# A nanobody against a bacterial DUF3168 protein

An arginine stands out from a helix of the target, a bacterial DUF3168 domain-containing protein, offering a positive charge, hydrogen bond donors and a long aliphatic stem. Beside it lie hydrophobic helix residues, a short strand and a loop.

Target sequence: MATRQQIRASIRTLIAGFFTSAFDYRPGQLFDDELPCASTYFESGESQRDFDDDAETTAQLAIEILARTSGTPDTELDALARQVEQAIRADNTLGGLVDQVVRTGFQYDRDPESLDASLTLYFKVQYTDED

Starting nanobody sequence: QVQLVETGGGLVQAGGSLRLSCAASGNISNLLVMGWYRQAPGKQRELVAAILSNGHKNYADSVQGRFTISRDNAKNAVYLQMNSLTPEDTAVYFCNAIVDSPSRPGSLDHYWGQGTQVTVSS

The predicted pose of the binder on its target:
């Protein structure tokens, strides 16, 4: 059984070694010396309760990677994303906290007026919900 | 303000074993990850093993089944038991620690030891 907070914290700890900063929320302000960073947050979820009052939840979780790039933003972002994906694949139950974590999609975002670029990885998380 | 001290490196014959130790001291209340990286001459530093605060362990493919990482939470120490060593394991081994920054939730502080040489002769 898991809470959304426990899942975010577990993923943050799992990926922390690949980034200068790793958040389990989306910070409103980022500083240059915090990049590259990752932010882990839920987008949405759907729950189905059974007769035992337990909720089975399928949720969409995002890991947003943000980096200051120097001319090859996709390559630089892809290198960080590969490390995140490999770590989750190696521990896709988060030590038994959830039933599974599976990558479902990705989205690049490049601001032409900034050297900052992002790549968001999307995951489906299935778990028995304590929230 | 975290200090890491590695011990246990040295010279060993192929097929032999070594145990590396790393003790963390200083402001360590928010320790999230400890681990070992290595760097051979002319190569980039690479992850060898890490242990997360929840007890999960990650290993590089090249050491899986031969190396074991462990942690003593009371001493804030991490150990790397290295068995069945080959000359390809020769490198400087670095202890690494990652802590939550006390000044900003979610920010991380990364610390490195000075490294300890491991040499495996054939």
């Amino acid at each position: 059984m898991a809470t959304r907070q426990q899942i975010r914290a577990s993923i943050r700890t799992l990926i922390a070694g690949f980034f200068t900063s790793a958040f389990d929320y989306r910070p409103g302000q980022l500083f240059d010396d915090e990049l590259p960073c990752a932010s882990t947050y839920f987008e949405s979820g759907e729950s189905q309760r059974d007769f035992d009052d337990d909720a089975e939840t399928t949720a969409q979780l995002a890991i947003e990677i943000l980096a200051r790039t120097s001319g090859t933003p996709d390559t630089e972002l892809d290198a960080l994303a590969r490390q995140v994906e490999q770590a989750i694949r190696a521990d896709n139950t988060l030590g038994g906290l959830v039933d599974q974590v599976v990558r479902t999609g990705f989205q690049y975002d490049r601001d032409p007026e900034s050297l900052d670029a992002s790549l968001t990885l999307y995951f489906k998380v299935q778990y028995t919900d304590e929230d | 303000q975290v200090q890491l001290v590695e011990t246990g490196g040295g010279l060993v014959q192929a097929g032999g074993s070594l145990r590396l130790s790393c003790a963390a001291s200083g402001n360590i209340s928010n320790l999230l990850v400890m681990g070992w990286y290595r760097q051979a001459p002319g190569k980039q530093r690479e992850l060898v093993a890490a242990i997360l605060s929840n007890g999960h362990k990650n290993y590089a493919d090249s050491v899986q089944g031969r190396f074991t990482i462990s942690r003593d939470n009371a001493k804030n120490a991490v150990y790397l038991q290295m068995n069945s060593l080959t000359p390809e394991d020769t490198a400087v081994y670095f202890c690494n620690a990652i802590v939550d920054s006390p000044s900003r939730p979610g920010s991380l502080d990364h610390y490195w030891g000075q490294g300890t040489q491991v040499t495996v002769s054939s």

Residues are numbered sequentially along each chain, not by an antibody scheme. All structures and binding changes here are computed predictions, not measurements.

That arginine is the target's Arg12. The binder's CDR3 meets it with a salt bridge from Asp100, a backbone hydrogen bond from Gly106 and the side chain of Leu108, while CDR2 lies against the target's Thr13 and Leu14. Each mutant is made from, and compared with, the best design so far, called the parent.

## The helix and its flanks

Asn58Gln/His110Lys is predicted to improve binding and becomes the parent. In CDR2, Asn58 only grazes the target's Leu14, whereas the longer Gln58 hydrogen-bonds to its backbone. In CDR3, Lys110 keeps the histidine's bond to the target's Phe19 backbone but gives up contact with Gly17. The glutamine's reach is a plausible cause, though the substitutions are not separated.

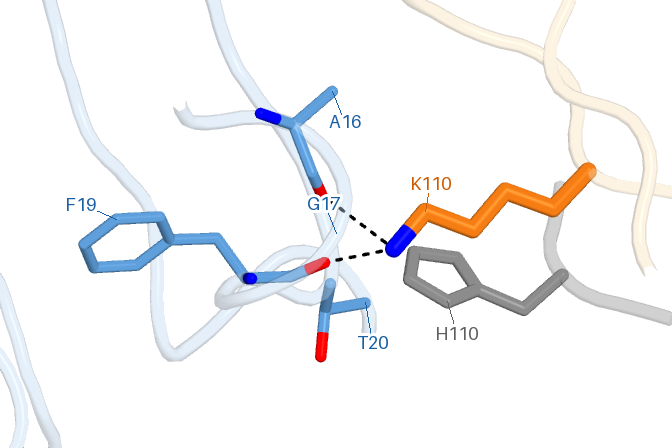
His110Lys near the target's Ala16, Gly17 and Phe19, with the old side chain gray, the new one orange and target residues blue. In every panel, a dashed line is a polar contact in that particular model; some don't hold up in repeat predictions, and the text doesn't count them.

Leu52Val/Ser107Asn/Leu108Ala is predicted to impair binding severely, and the mutant cannot be placed reliably on the target. In the parent, Leu52 covers the target's Thr13 and Leu14, Leu108 covers Ala16 and Ala22, and Ser107 skims Arg12 and Phe23. Shortening both leucines may remove too much hydrophobic contact, but Asn107 could contribute.

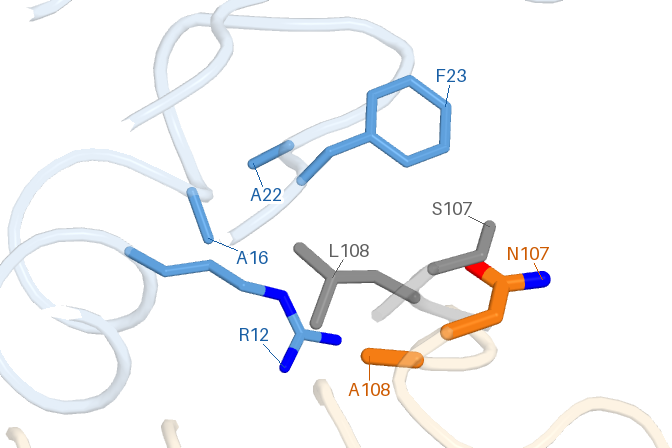
Leu108Ala and Ser107Asn, laid onto the parent's pose, with the target's Arg12, Ala16, Ala22 and Phe23.

Val33Leu/Gly106Tyr brings a large predicted loss, again with no dependable complex. Val33 in CDR1 only brushes the target's Thr13, while Gly106 bonds through its backbone to Arg12. An aromatic ring may be hard to accommodate where the loop comes so close, although Leu33 adds bulk too.

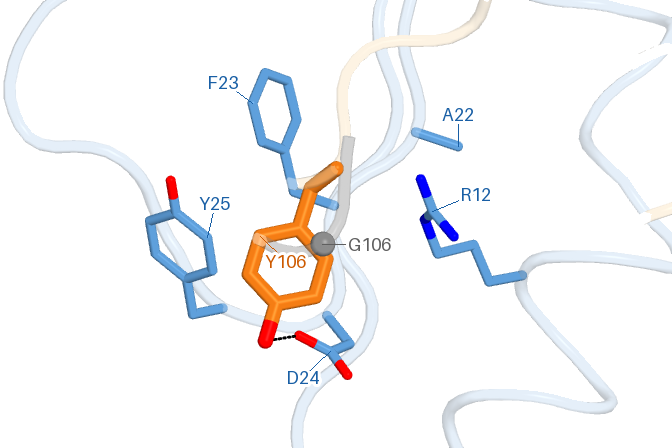
Gly106Tyr among the target's Arg12, Phe23, Asp24 and Tyr25.

Gln58Tyr alone is predicted to impair binding. The hydrogen bond to the target's Leu14 backbone disappears, and the tyrosine finds no lasting contact in exchange. A flexible amide seems to reach this backbone better than a rigid ring.

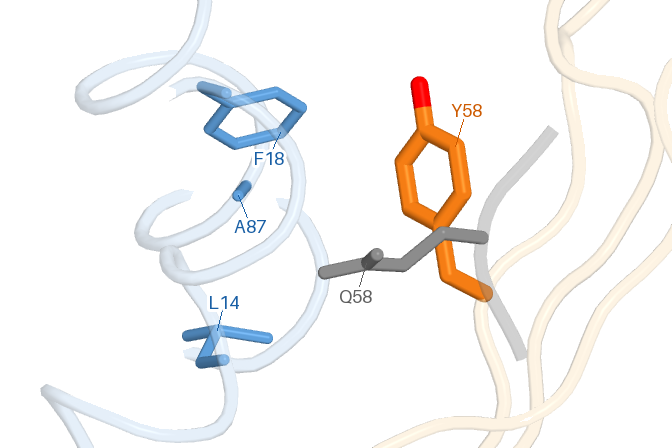
Gln58Tyr beside the target's Leu14, Phe18 and Ala87.

## CDR3 along the strand and loop

Leu108Val is predicted to improve binding greatly and is carried forward. The leucine rests on the target's Ala16 and Ala22, whereas the valine sits against Arg12. Nearby, the binder's Gly106 gains a backbone-to-backbone bond with the target's Asp24, and Arg104 takes over from Pro105 in bonding to Tyr25. The shorter, beta-branched side chain may let CDR3 settle closer to the strand.

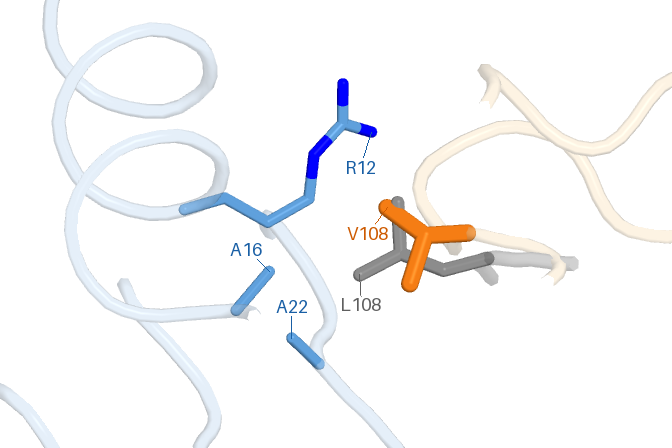
Leu108Val with the target's Arg12, Ala16 and Ala22.

With Ser107Ala, predicted binding is essentially unchanged, and the parent stays. Both residues lie against the target's Phe23, so the hydroxyl appears dispensable in this parent.

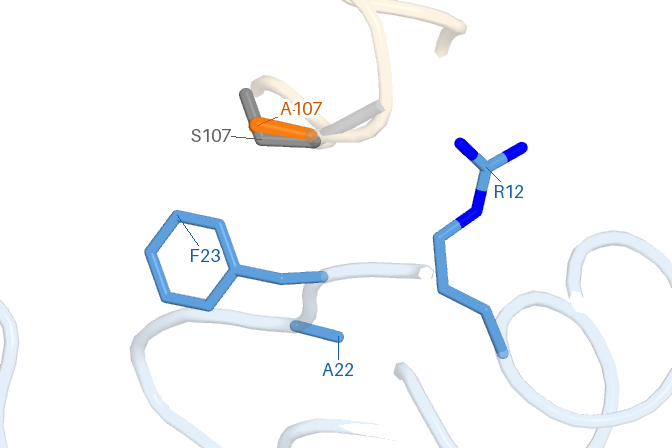
Ser107Ala next to the target's Arg12, Ala22 and Phe23.

Asn54Lys/Arg104Phe is predicted to impair binding sharply, leaving no trustworthy binding mode. Asn54 in CDR2 hardly reaches the target's Gly95. Arg104, however, leans on the target's Phe23, hydrogen-bonds to Tyr25 and the Gln29 backbone, and forms a salt bridge with Glu34. Phenylalanine can supply none of those polar interactions, making it the likelier cause.

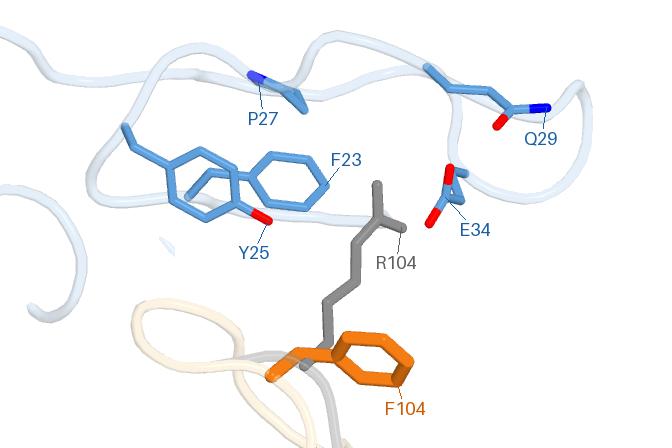
Arg104Phe, laid onto the parent's pose, with the target's Phe23, Tyr25, Gln29 and Glu34.

For Gln58His/Gly106Asp, the prediction is much weaker binding and an uncertain placement. Histidine may miss the target's Leu14 backbone, as tyrosine does. Aspartate puts a negative charge at a position that bonds to the target's Arg12 but also to the backbone of the acidic Asp24. Either could be responsible.

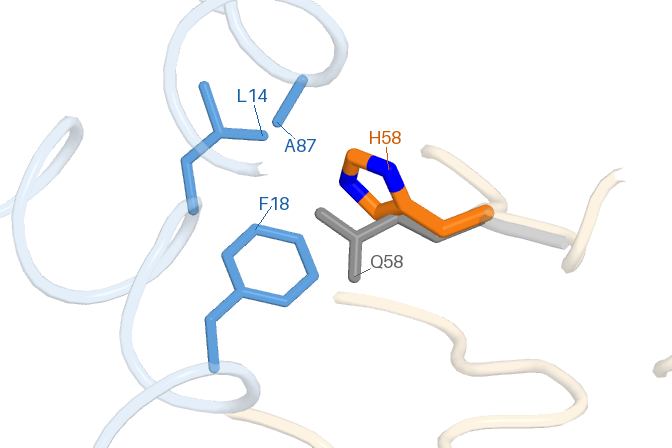
Gln58His, laid onto the parent's pose, near the target's Leu14, Phe18 and Ala87.

Arg104Tyr/Gly106Val/Val108Gln is predicted to impair binding heavily. The nanobody docks differently, with neither Tyr104 nor Val106 holding on to the target. Gln108 hydrogen-bonds to the target's Arg12 and touches Asp24, apparently poor compensation for losing the Glu34 salt bridge and the glycine's backbone bonds.

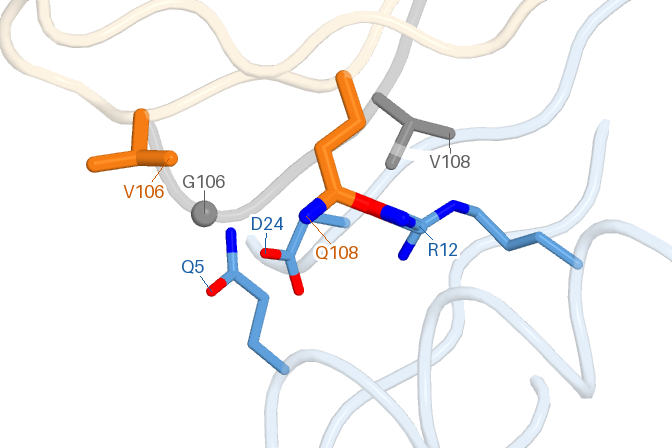
Val108Gln and Gly106Val near the target's Gln5, Arg12 and Asp24, with the parent laid onto the new pose.

Predicted binding falls steeply with Leu32Gly/Val108Gly, and no convincing complex emerges. The substitutions remove Leu32's light CDR1 contact with the target's Arg12 and Thr13, along with Val108's firmer contact with Arg12. The glycines may also loosen both loops.

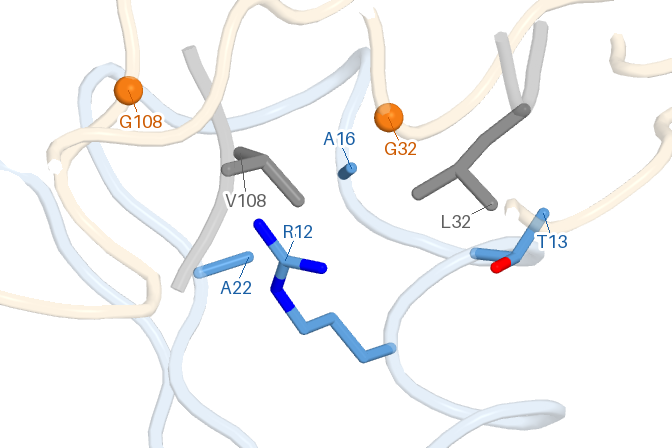
Val108Gly and Leu32Gly with the target's Arg12, Thr13, Ala16 and Ala22.

## CDR2 and the helix face

Leu32Gln/His56Arg/Ile98Gln is predicted to impair binding by a wide margin. His56 lies against the target's Asp91, while Arg56 instead touches Leu97 and bonds to Ser10 and the Leu94 backbone. Gln32 loses contact, and Gln98 only skims Thr13 and Ala16, where Ile98 sits firmly on Ala16. The bond to the target's Tyr25 passes from Arg104 back to Pro105. The new polar contacts may not repay the lost hydrophobic ones.

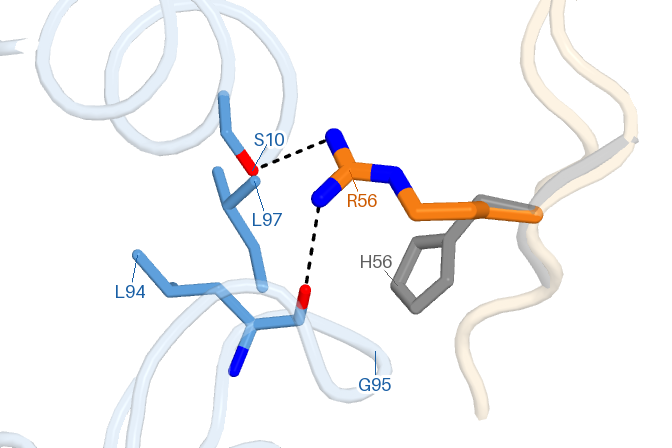
His56Arg with the target's Ser10, Leu94 and Leu97, the parent laid onto the new pose.

Leu52Tyr/Val108Thr also gives a large predicted loss. Tyr52 keeps contact with the target's Thr13 and Leu14 and bonds to the Leu14 backbone. Thr108 keeps Arg12 and adds Ala16 and bonds to the Ala22 backbone, while the binder's Arg104 presses closer to Glu34. However, the binder loses hydrogen bonds from Gln58 to Leu14, Arg104 to Tyr25 and Lys110 to Ala16. Tyrosine may displace Gln58, but the contacts do not readily explain so large a drop.

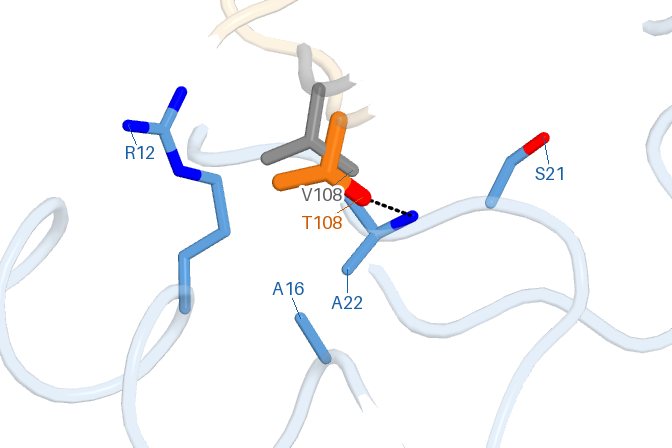
Val108Thr beside the target's Arg12, Ala16, Ser21 and Ala22.

Ser53Asn/His56Ile/Lys110His is predicted to improve binding, making it the new parent. Asn53 lightly meets the target's Thr13, where serine has no stable contact, and Ile56 stays against Asp91. The restored His110 keeps the bond to the Phe19 backbone but not lysine's bond to Ala16. The binder's Ser107 gains a bond to the target's Ala22 backbone, while Arg104 loses its bond to Tyr25. These small exchanges single out no cause.

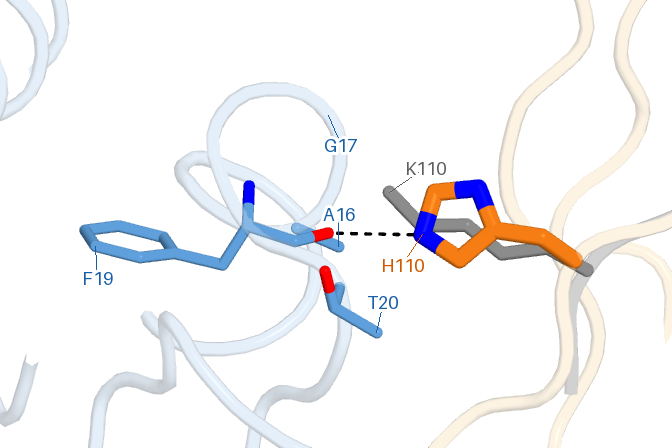
Lys110His near the target's Ala16, Gly17 and Phe19.

## CDR3 around Arg12 and Asp24

Leu52Ile/Gly106Asp/Val108Ile is predicted to impair binding. Ile52 keeps the target's Leu14 but loses Thr13. Asp106 retains the glycine's backbone bonds and touches Asp24 and Tyr25, so a side chain can fit here, but its charge lies close to that of Asp24. Ile108 extends its contact to Ser21 and Ala22, and His110 meets Thr20, while Ser107 loses its Ala22 bond. Repulsion and poorer helix coverage may outweigh the added contact.

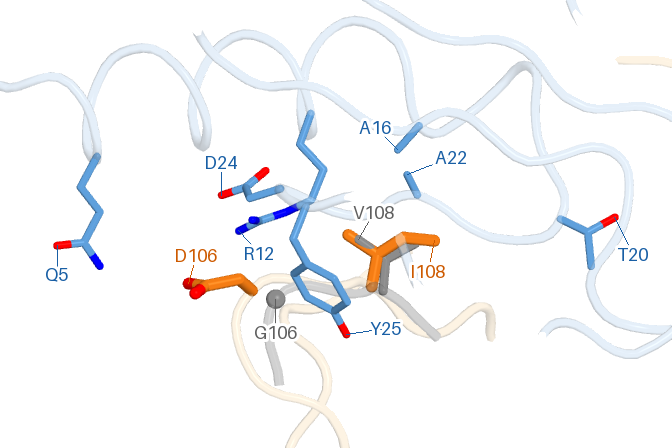
Gly106Asp and Val108Ile with the target's Arg12, Ala22, Asp24 and Tyr25.

Pro105Phe/Val108Asp/His110Ala is likewise predicted to impair binding. The nanobody adopts another orientation, losing the bonds from these positions to the target's Tyr25, Ala22 and Phe19. Phe105 merely brushes Pro27, and Ala110 brushes Arg12. Asp108 makes no persistent contact, so an acid here does not guarantee a salt bridge with Arg12.

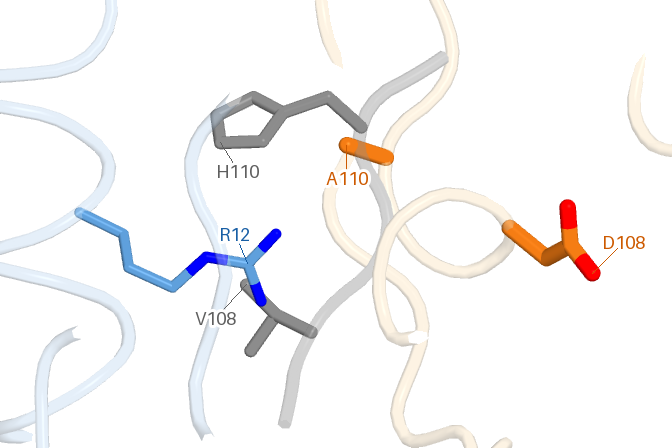
Val108Asp and His110Ala near the target's Arg12, with the parent laid onto the new pose.

## The whole interface

The best design carries Ser53Asn/His56Ile/Asn58Gln/Leu108Val, with position 110 back at histidine. It is predicted to bind far better than the start, through a confidently modelled interface.

Final nanobody sequence: QVQLVETGGGLVQAGGSLRLSCAASGNISNLLVMGWYRQAPGKQRELVAAILNNGIKQYADSVQGRFTISRDNAKNAVYLQMNSLTPEDTAVYFCNAIVDSPSRPGSVDHYWGQGTQVTVSS

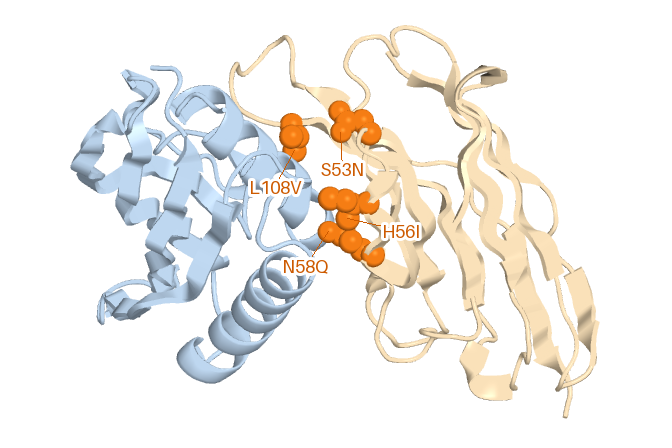
The final complex, with the target pale blue, the binder pale orange and side chains that differ from the start as orange spheres.

The predictions favor a CDR3 that surrounds the target's Arg12 and follows the backbone of Ala22 and Asp24. On the binder, that means an acid at 100, glycine at 106 and a compact hydrophobic residue at 108, where valine over leucine is the clearest single gain. Arg104 supplies a long cation for the target's Phe23, Gln29 and Glu34, and Pro105 bonds to Tyr25. Position 107 accepts serine or alanine where tested, and histidine or lysine at 110 reaches the Phe19 backbone.

Along the helix, the predictions favor aliphatic cover from the binder's Leu52 and Ile98, with a flexible amide at 58 for the target's Leu14 backbone. Ile56 rests on the target's Asp91. The framework also takes part, though untested, with Tyr37 bonding to the target's Gly17, Leu47 against Phe18 and Asp61 paired with Arg82.

Tyrosine at binder position 58 is disfavored on its own. Aromatics at 104, bulk or negative charge at 106, polar or very small residues at 108, and replacements for Leu52 also look best avoided, although each is seen only alongside other substitutions.